Biochemist: The target is a LytR/AlgR family response regulator transcription factor from Enterococcus, possibly just one domain, and the starting design is a 77-residue minibinder.

Target: MFKIAICNDAEEINSQIEAFIHAYSLDSYKVDVFSDSYSLIQSLKNNDHMLYFLNIEKDNQGIEVAKTVRKYNLNAFIVFLANHKKYMSEIFEIRTFDYVLKPVTKERIFRIMDDISRLLNLNKKQFVFFS

Starting binder: MTKEEVVEEFIRRLEEHAKKQPAIPEERKERFIKAQAEMLALQLEGVKSSENKIEVMKILLRRAEENIDLLQEELEE

Modelled complex:
Amino acid sequence: MFKIAICNDAEEINSQIEAFIHAYSLDSYKVDVFSDSYSLIQSLKNNDHMLYFLNIEKDNQGIEVAKTVRKYNLNAFIVFLANHKKYMSEIFEIRTFDYVLKPVTKERIFRIMDDISRLLNLNKKQFVFFS
Amino acid sequence: MTKEEVVEEFIRRLEEHAKKQPAIPEERKERFIKAQAEMLALQLEGVKSSENKIEVMKILLRRAEENIDLLQEELEE
């Protein structure tokens, strides 16, 4: 089961992303939503999420979360969510999969999920999400 | 092609694209390219065929190019 973490304090945005992931594939992904960085960081001890959507707009919390995620999982895909491209300079050297400007669209989420599912399929002996 | 050869080709293509990004300091380009190459190397573990390795590289290259373009746009403002 491919597990996805969403860490953002805007509940409407979290719900939109979760809905887009379900519209992409109803049964292939488990989505866990974290309303704050502290709860996500505590979850790292017992969880193995493979894709993280992290908000970086306030006080660099998303950047520190990403660095902590990397301590636990070098292979995790990290996608930053931001309301402005000005934060790009702060995260440029962090190993990130994507940087998404709000508003988050269904088209953008589908592109991300399509790329990830293709990467998983190409690296598999046992994982096929769908053809 | 080997994993190492695919990673080398990725670096070459991303360096060529990065030449189009004059607002980004060369030292930052180098760190970015290194980080993206490390991600590619991790994603290539367990990928057997040359065709699949190249497809993985193309996916990650396209995304890296989009990211570096976005930073260039930010710095031009």
């Amino acid at each position: 089961m491919f597990k996805i973490a969403i860490c953002n304090d805007a509940e409407e945005i979290n719900s939109q992303i979760e809905a887009f992931i379900h519209a992409y594939s109803l049964d292939s992904y488990k989505v866990d939503v974290f309303s704050d960085s502290y709860s996500l960081i505590q979850s790292l001890k017992n969880n193995d999420h493979m894709l993280y959507f992290l908000n970086i707009e306030k006080d660099n919390q998303g950047i520190e979360v990403a660095k902590t995620v990397r301590k636990y999982n070098l292979n995790a895909f990290i996608v930053f969510l931001a309301n402005h491209k000005k934060y790009m300079s702060e995260i440029f050297e962090i190993r990130t999969f994507d940087y998404v400007l709000k508003p988050v669209t269904k088209e953008r989420i589908f592109r991300i999920m399509d790329d990830i599912s293709r990467l998983l399929n190409l690296n598999k002996k046992q994982f096929v999400f769908f053809s | 092609m080997t994993k190492e050869e695919v990673v080398e080709e990725f670096i070459r293509r991303l360096e060529e694209h990065a030449k189009k990004q004059p607002a980004i300091p060369e030292e930052r380009k180098e760190r970015f390219i290194k980080a993206q190459a490390e991600m590619l190397a991790l994603q290539l573990e367990g990928v057997k065929s040359s065709e699949n390795k190249i497809e993985v590289m193309k996916i990650l290259l396209r995304r890296a190019e989009e990211n570096i373009d976005l930073l260039q746009e930010e710095l031009e403002e």

How does it sit?

Structural biologist: Binder helix 3 runs from the target's L119 and L122, past F97 and the charged D98, R111 and D115, to M88 and K85. Helix 2 covers the target's F92, E93 and R95. All structures and effects here are computed predictions, not measurements.

Biochemist: What happens with E55V, V56W and L70Y in the binder?

Structural biologist: They are predicted to impair binding severely. V55 loses the salt bridge to target R118, and bulky W56 extends to target F77 and N123. Y70 trades packing on target K85 and Y99 for a hydrogen bond to R108. No single cause is isolated.

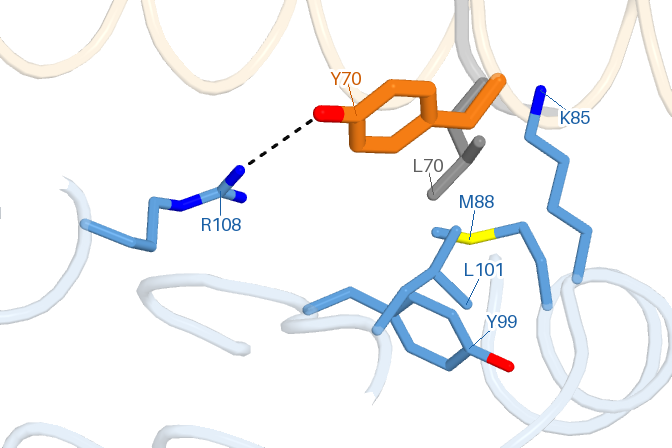
L70Y near target K85, M88, Y99 and R108, with the old side chain gray, the new one orange and target residues blue. Each close-up shows one of several predicted models, with close polar atoms joined by dashes; the text goes by what most predictions agree on, which may be fewer bonds.

Biochemist: And Q43W, R63W and E77D?

Structural biologist: The prediction is essentially unchanged, so the starting design remains the parent sequence. W43 adds packing on target L119 and L120, and D77 keeps the salt bridge to target K85. W63 gives up salt bridges to target D98 and D115 but hydrogen-bonds to D115 and packs on I112.

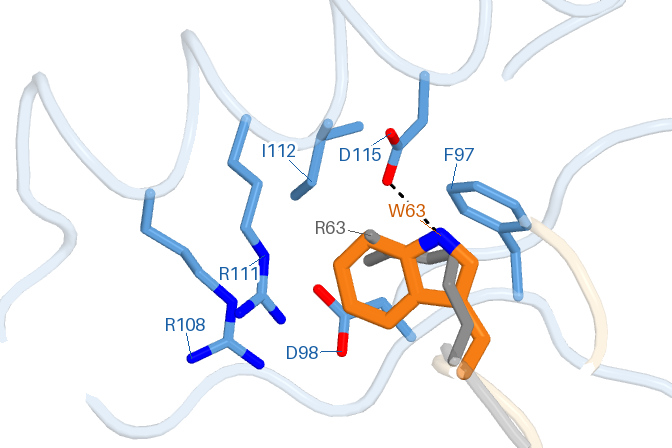
R63W among target F97, D98, R111, I112 and D115.

Biochemist: What about K3L, M39L and N67M?

Structural biologist: This mutant comes out ahead in the prediction and becomes the parent sequence. Position 3 stays off the interface, and L39 still lies against target R95. N67 touched only target M88, whereas the longer, nonpolar M67 also reaches T96, F97 and D98. That plausibly explains the gain, though it isn't isolated.

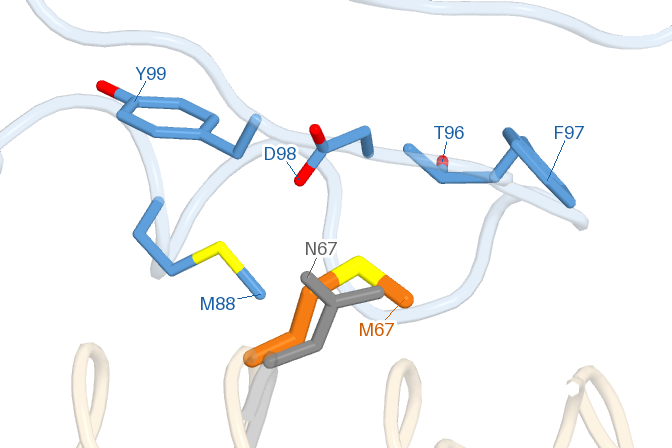
N67M beside target M88, T96, F97 and D98.

Biochemist: What does R63Y do alone?

Structural biologist: It is expected to enhance affinity, and it is carried forward. Arginine paired with target D98 and D115 but put a positive charge near R111. Tyrosine packs against R111, stays on F97 and hydrogen-bonds to D115. It probably helps by keeping a polar link while easing repulsion.

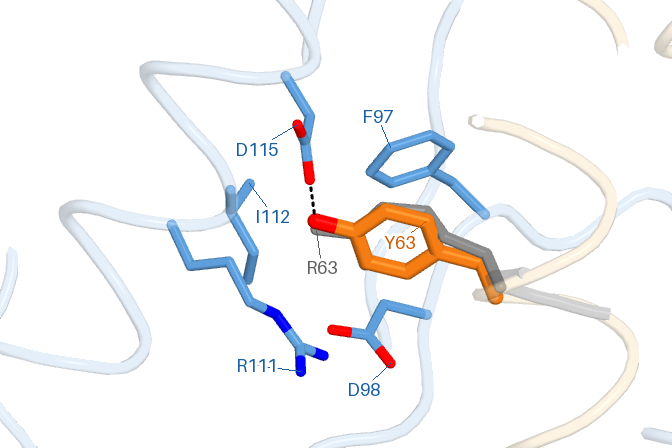
R63Y among target F97, D98, R111 and D115.

Biochemist: How do F32L, E66Q and M67V fare?

Structural biologist: The predicted effect is negative. L32 still meets target F92, but neutral Q66 loses the salt bridge to target R111. Short V67 only grazes target M88 and no longer reaches T96, F97 or D98. Either loss could be responsible.

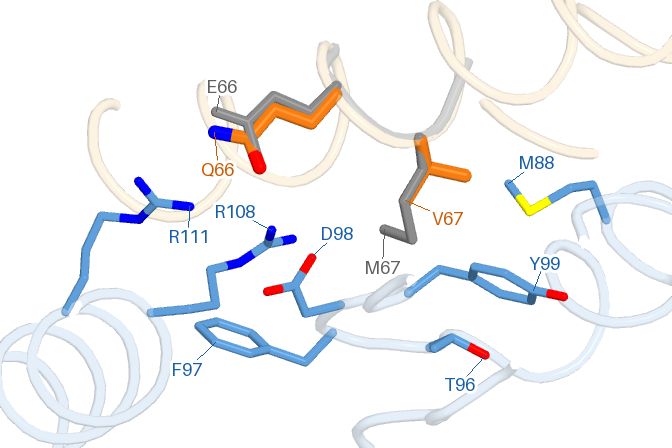
M67V and E66Q facing target M88, F97, D98 and R111.

Biochemist: And F32M, E45K and E73S?

Structural biologist: They come out level in the prediction and aren't kept. M32 holds on to target F92. K45 exchanges a salt bridge with target K125 for a backbone hydrogen bond to N123, and S73 replaces one with target K85 by a hydrogen bond. Those salt bridges seem dispensable.

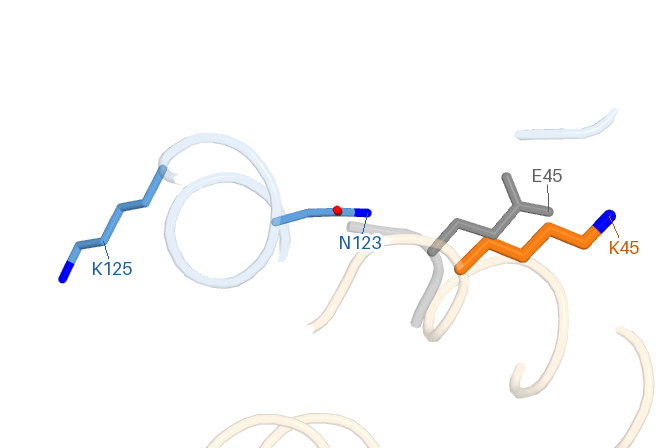
E45K near target N123 and K125.

Biochemist: What follows from Q36N, E38D and E66I?

Structural biologist: Together they are expected to reduce affinity. Shortening residues 36 and 38 loses, respectively, a hydrogen bond to the target's T96 backbone and a salt bridge to its R95, so reach may matter. Nonpolar I66 cannot pair with target R111.

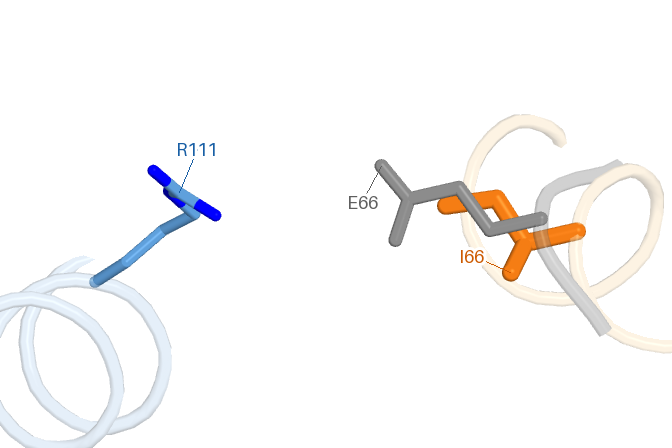
E66I opposite target R111.

Biochemist: How about R31K, L39M and Y63K?

Structural biologist: Predicted binding hardly shifts, and the parent sequence stays. K31 preserves the salt bridge to target E93, and M39 adds contact with target F97. K63 loses packing on target R111 but forms salt bridges to D98 and D115, which may compensate.

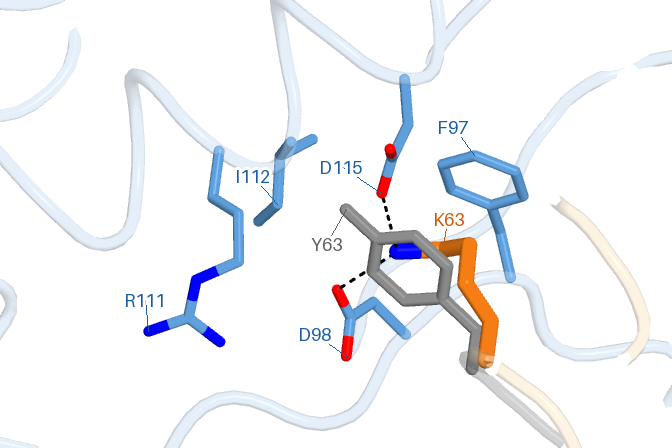
Y63K near target F97, D98, R111 and D115.

Biochemist: And Q36L, R62Q and M67W?

Structural biologist: That mutant falls far behind in the prediction. L36 loses the hydrogen bond to target T96, and Q62 the salt bridge to target D115. W67 spreads onto target I91, F92 and Y99 but leaves F97. Its large ring may fit poorly despite touching more.

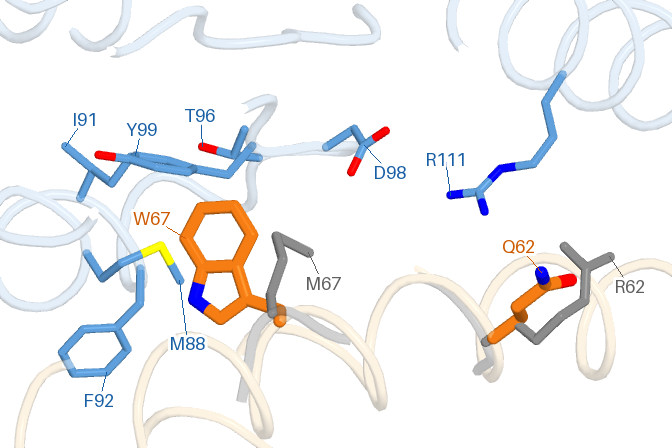
M67W and R62Q with target M88, I91, F92, F97 and R111.

Biochemist: What do R28M, R31K and E74A give?

Structural biologist: They are predicted to improve binding, and all join the parent sequence. M28 keeps packing on target F92, and K31 now packs there too while still pairing with E93. M28 and A74 both give up hydrogen bonds to the target's S89 backbone, with A74 touching only K85. Binder F32 gains target M88. Better nonpolar packing may contribute, but the contacts don't clearly explain the gain.

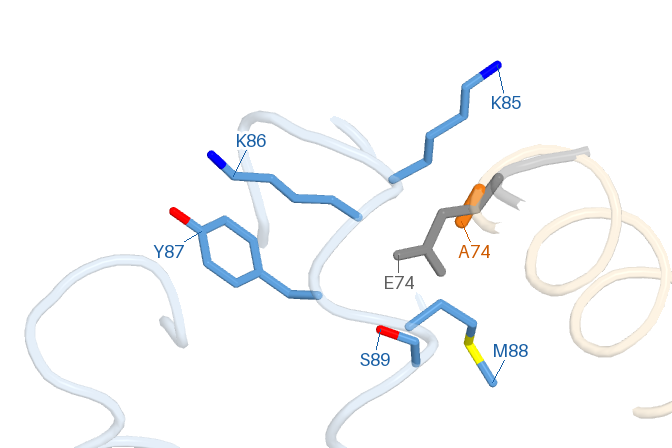
E74A beside target K85, K86 and S89.

Biochemist: What about L39G by itself?

Structural biologist: The predicted effect is neutral, so leucine stays. Glycine all but loses contact with target R95, and binder L42 comes off it too. That packing apparently contributes little.

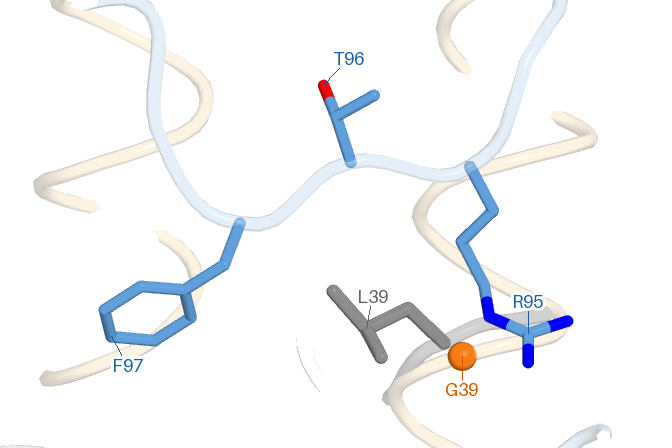
L39G near target R95, T96 and F97.

Biochemist: And R62Y?

Structural biologist: Expected affinity is about the same, and it isn't adopted. Tyrosine drops the salt bridge to target D115 and packs on R111, while binder Y63 and E66 lose their contacts with R111. The new packing may offset those losses.

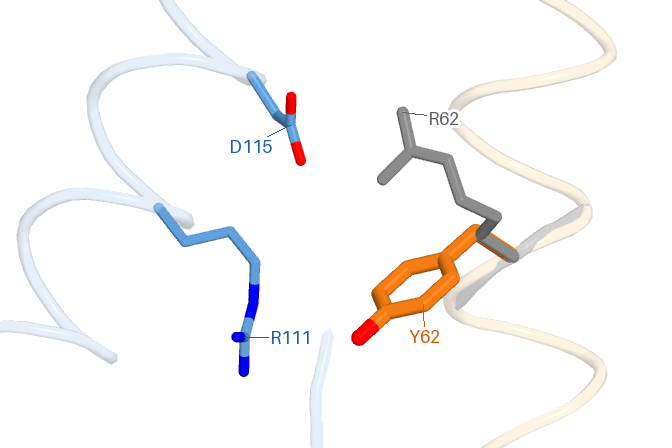
R62Y with target R111 and D115.

Biochemist: How do Q21R, L39M and E45L compare?

Structural biologist: They tie with the parent sequence in the prediction and are left out. Residue 21 has no lasting target contact either way, and M39 extends from target R95 to T96 and F97. L45 keeps the hydrogen bond to target N123, which uses the binder's backbone.

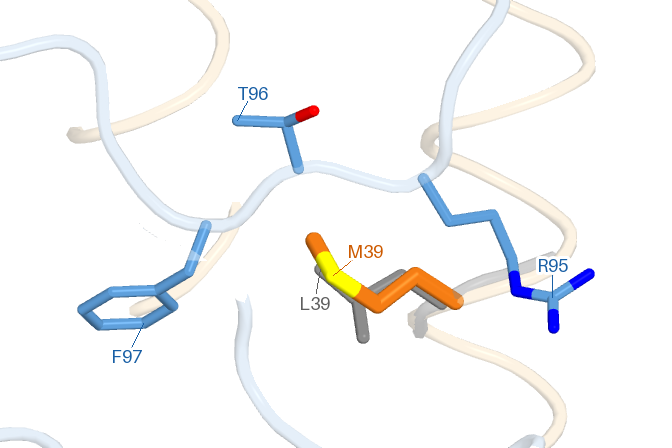
L39M beside target R95, T96 and F97.

Biochemist: What does N52E do?

Structural biologist: It leaves predicted binding much as it was and isn't kept. Either side chain rests on target L122, and the added charge finds no partner.

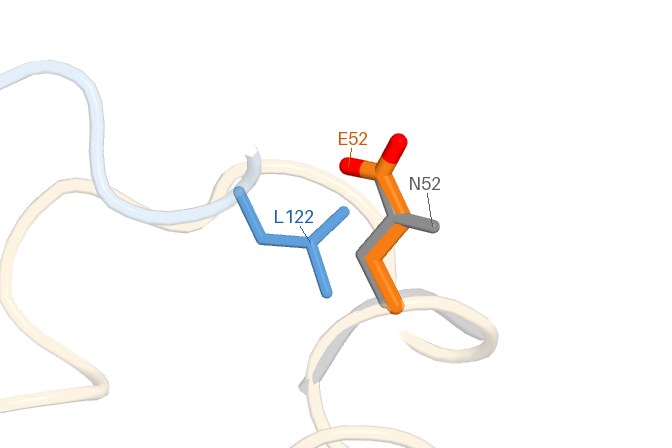
N52E against target L122.

Biochemist: And L39M, Y63K and M67L together?

Structural biologist: No real change in affinity is expected, so the parent sequence stands. M39 reaches target T96 and F97, and K63 pairs with target D98 and D115. L67 misses target F97 but retains M88, T96, D98 and Y99, so leucine seems a workable stand-in for methionine.

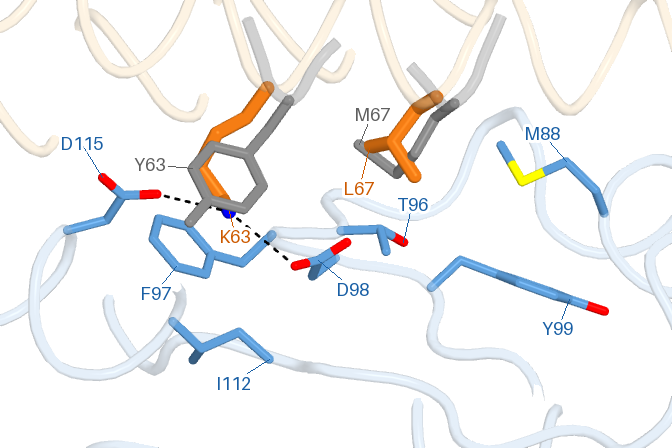
Y63K and M67L among target M88, F97, D98, Y99 and D115.

Biochemist: What about Q43I?

Structural biologist: It is neither ahead nor behind in the prediction, and glutamine stays. Isoleucine preserves both the packing on target F77 and the backbone hydrogen bond to N123, so the amide appears unnecessary.

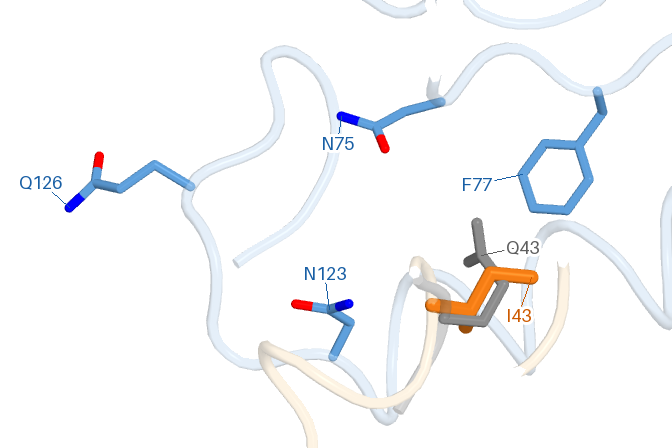
Q43I near target F77 and N123.

Biochemist: How do E38R, K48R and Y63F fare?

Structural biologist: These substitutions are predicted to impair binding. R38 turns a salt bridge with target R95 into a meeting of like charges, while R48 makes no lasting contact. Without the hydroxyl, F63 loses the hydrogen bonds to target R111 and D115. Both the repulsion and the lost bonds could contribute.

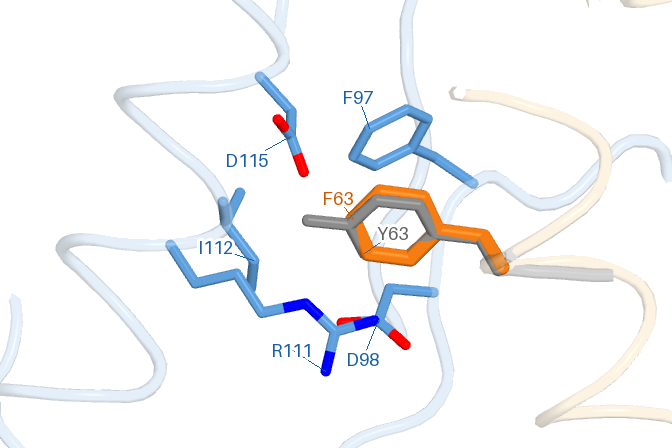
Y63F among target F97, D98, R111 and D115.

Biochemist: And L42F, E66D and E73P?

Structural biologist: The mutant comes out behind in the prediction. F42 shifts from target R95 to target L74 and N75. D66 keeps its charge but seems too short for target R111, and binder Y63 loses R111 too. P73 forfeits the salt bridge to target K85 and may distort helix 3.

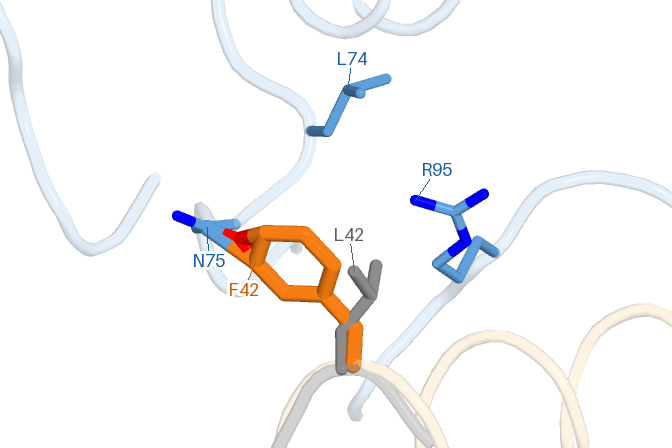
L42F with target L74, N75 and R95.

Biochemist: What about Y63V, E66Y and M67Y?

Structural biologist: They are expected to reduce affinity sharply. Small V63 retains only target D98, and Y66 loses the salt bridge to target R111. Y67 hydrogen-bonds to the target backbone at M88 and F92 but abandons T96 through Y99. Losing so much of the central interface is the likely cause.

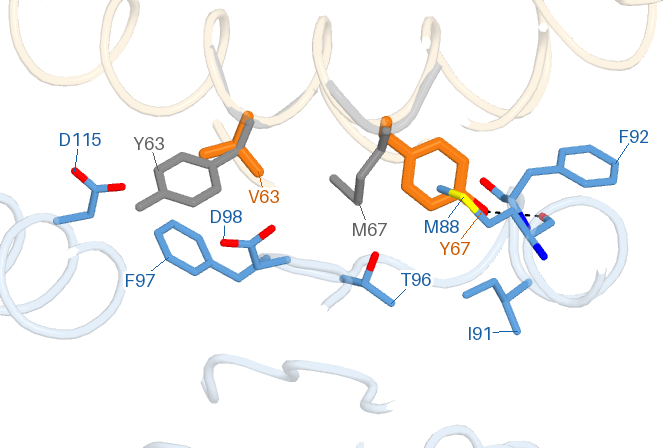
M67Y and Y63V near target M88, F92, F97, D98 and D115.

Biochemist: Which design is best overall?

Structural biologist: The one carrying K3L, R28M, R31K, M39L, R63Y, N67M and E74A. It comes out far ahead of the start in the prediction, with a confidently modelled interface.

Final binder: MTLEEVVEEFIRRLEEHAKKQPAIPEEMKEKFIKAQAELLALQLEGVKSSENKIEVMKILLRYAEEMIDLLQEALEE

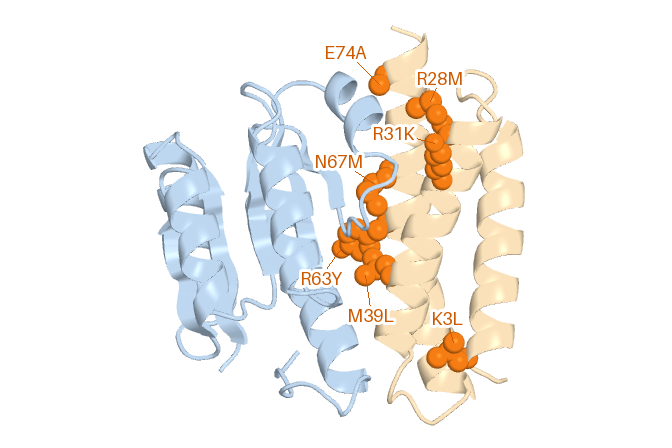
The final complex, with the target pale blue, the binder pale orange and side chains that differ from the start as orange spheres.

Biochemist: So what does this target want from a binder?

Structural biologist: The predictions favor a close fit in the middle of binder helix 3. Position 63 wants a side chain long enough to reach target F97, with a polar group for D115. Tyrosine is the only substitution that helps in isolation, though lysine holds level in combinations. Position 67 suits a flexible nonpolar residue, methionine or perhaps leucine, over target M88 and T96 through Y99. Glutamate is favored at 66, facing target R111, although that salt bridge can be lost without a predicted cost when Y62 packs there.

Around this center, the best design puts nonpolar V56 and I59 on target L119, and M28 and F32 on target F92. Binder K31 and E38 complement target E93 and R95, and Q36 bonds to the T96 backbone. Binder positions 39, 43, 45 and 52 look tolerant.

The predictions disfavor valine at 63 or 67, large aromatics at 56 or 67, removing the Y63 hydroxyl, replacing E66, and shortening or reversing the charge of E38. Those warnings are tentative, since each comes from mutants with several substitutions.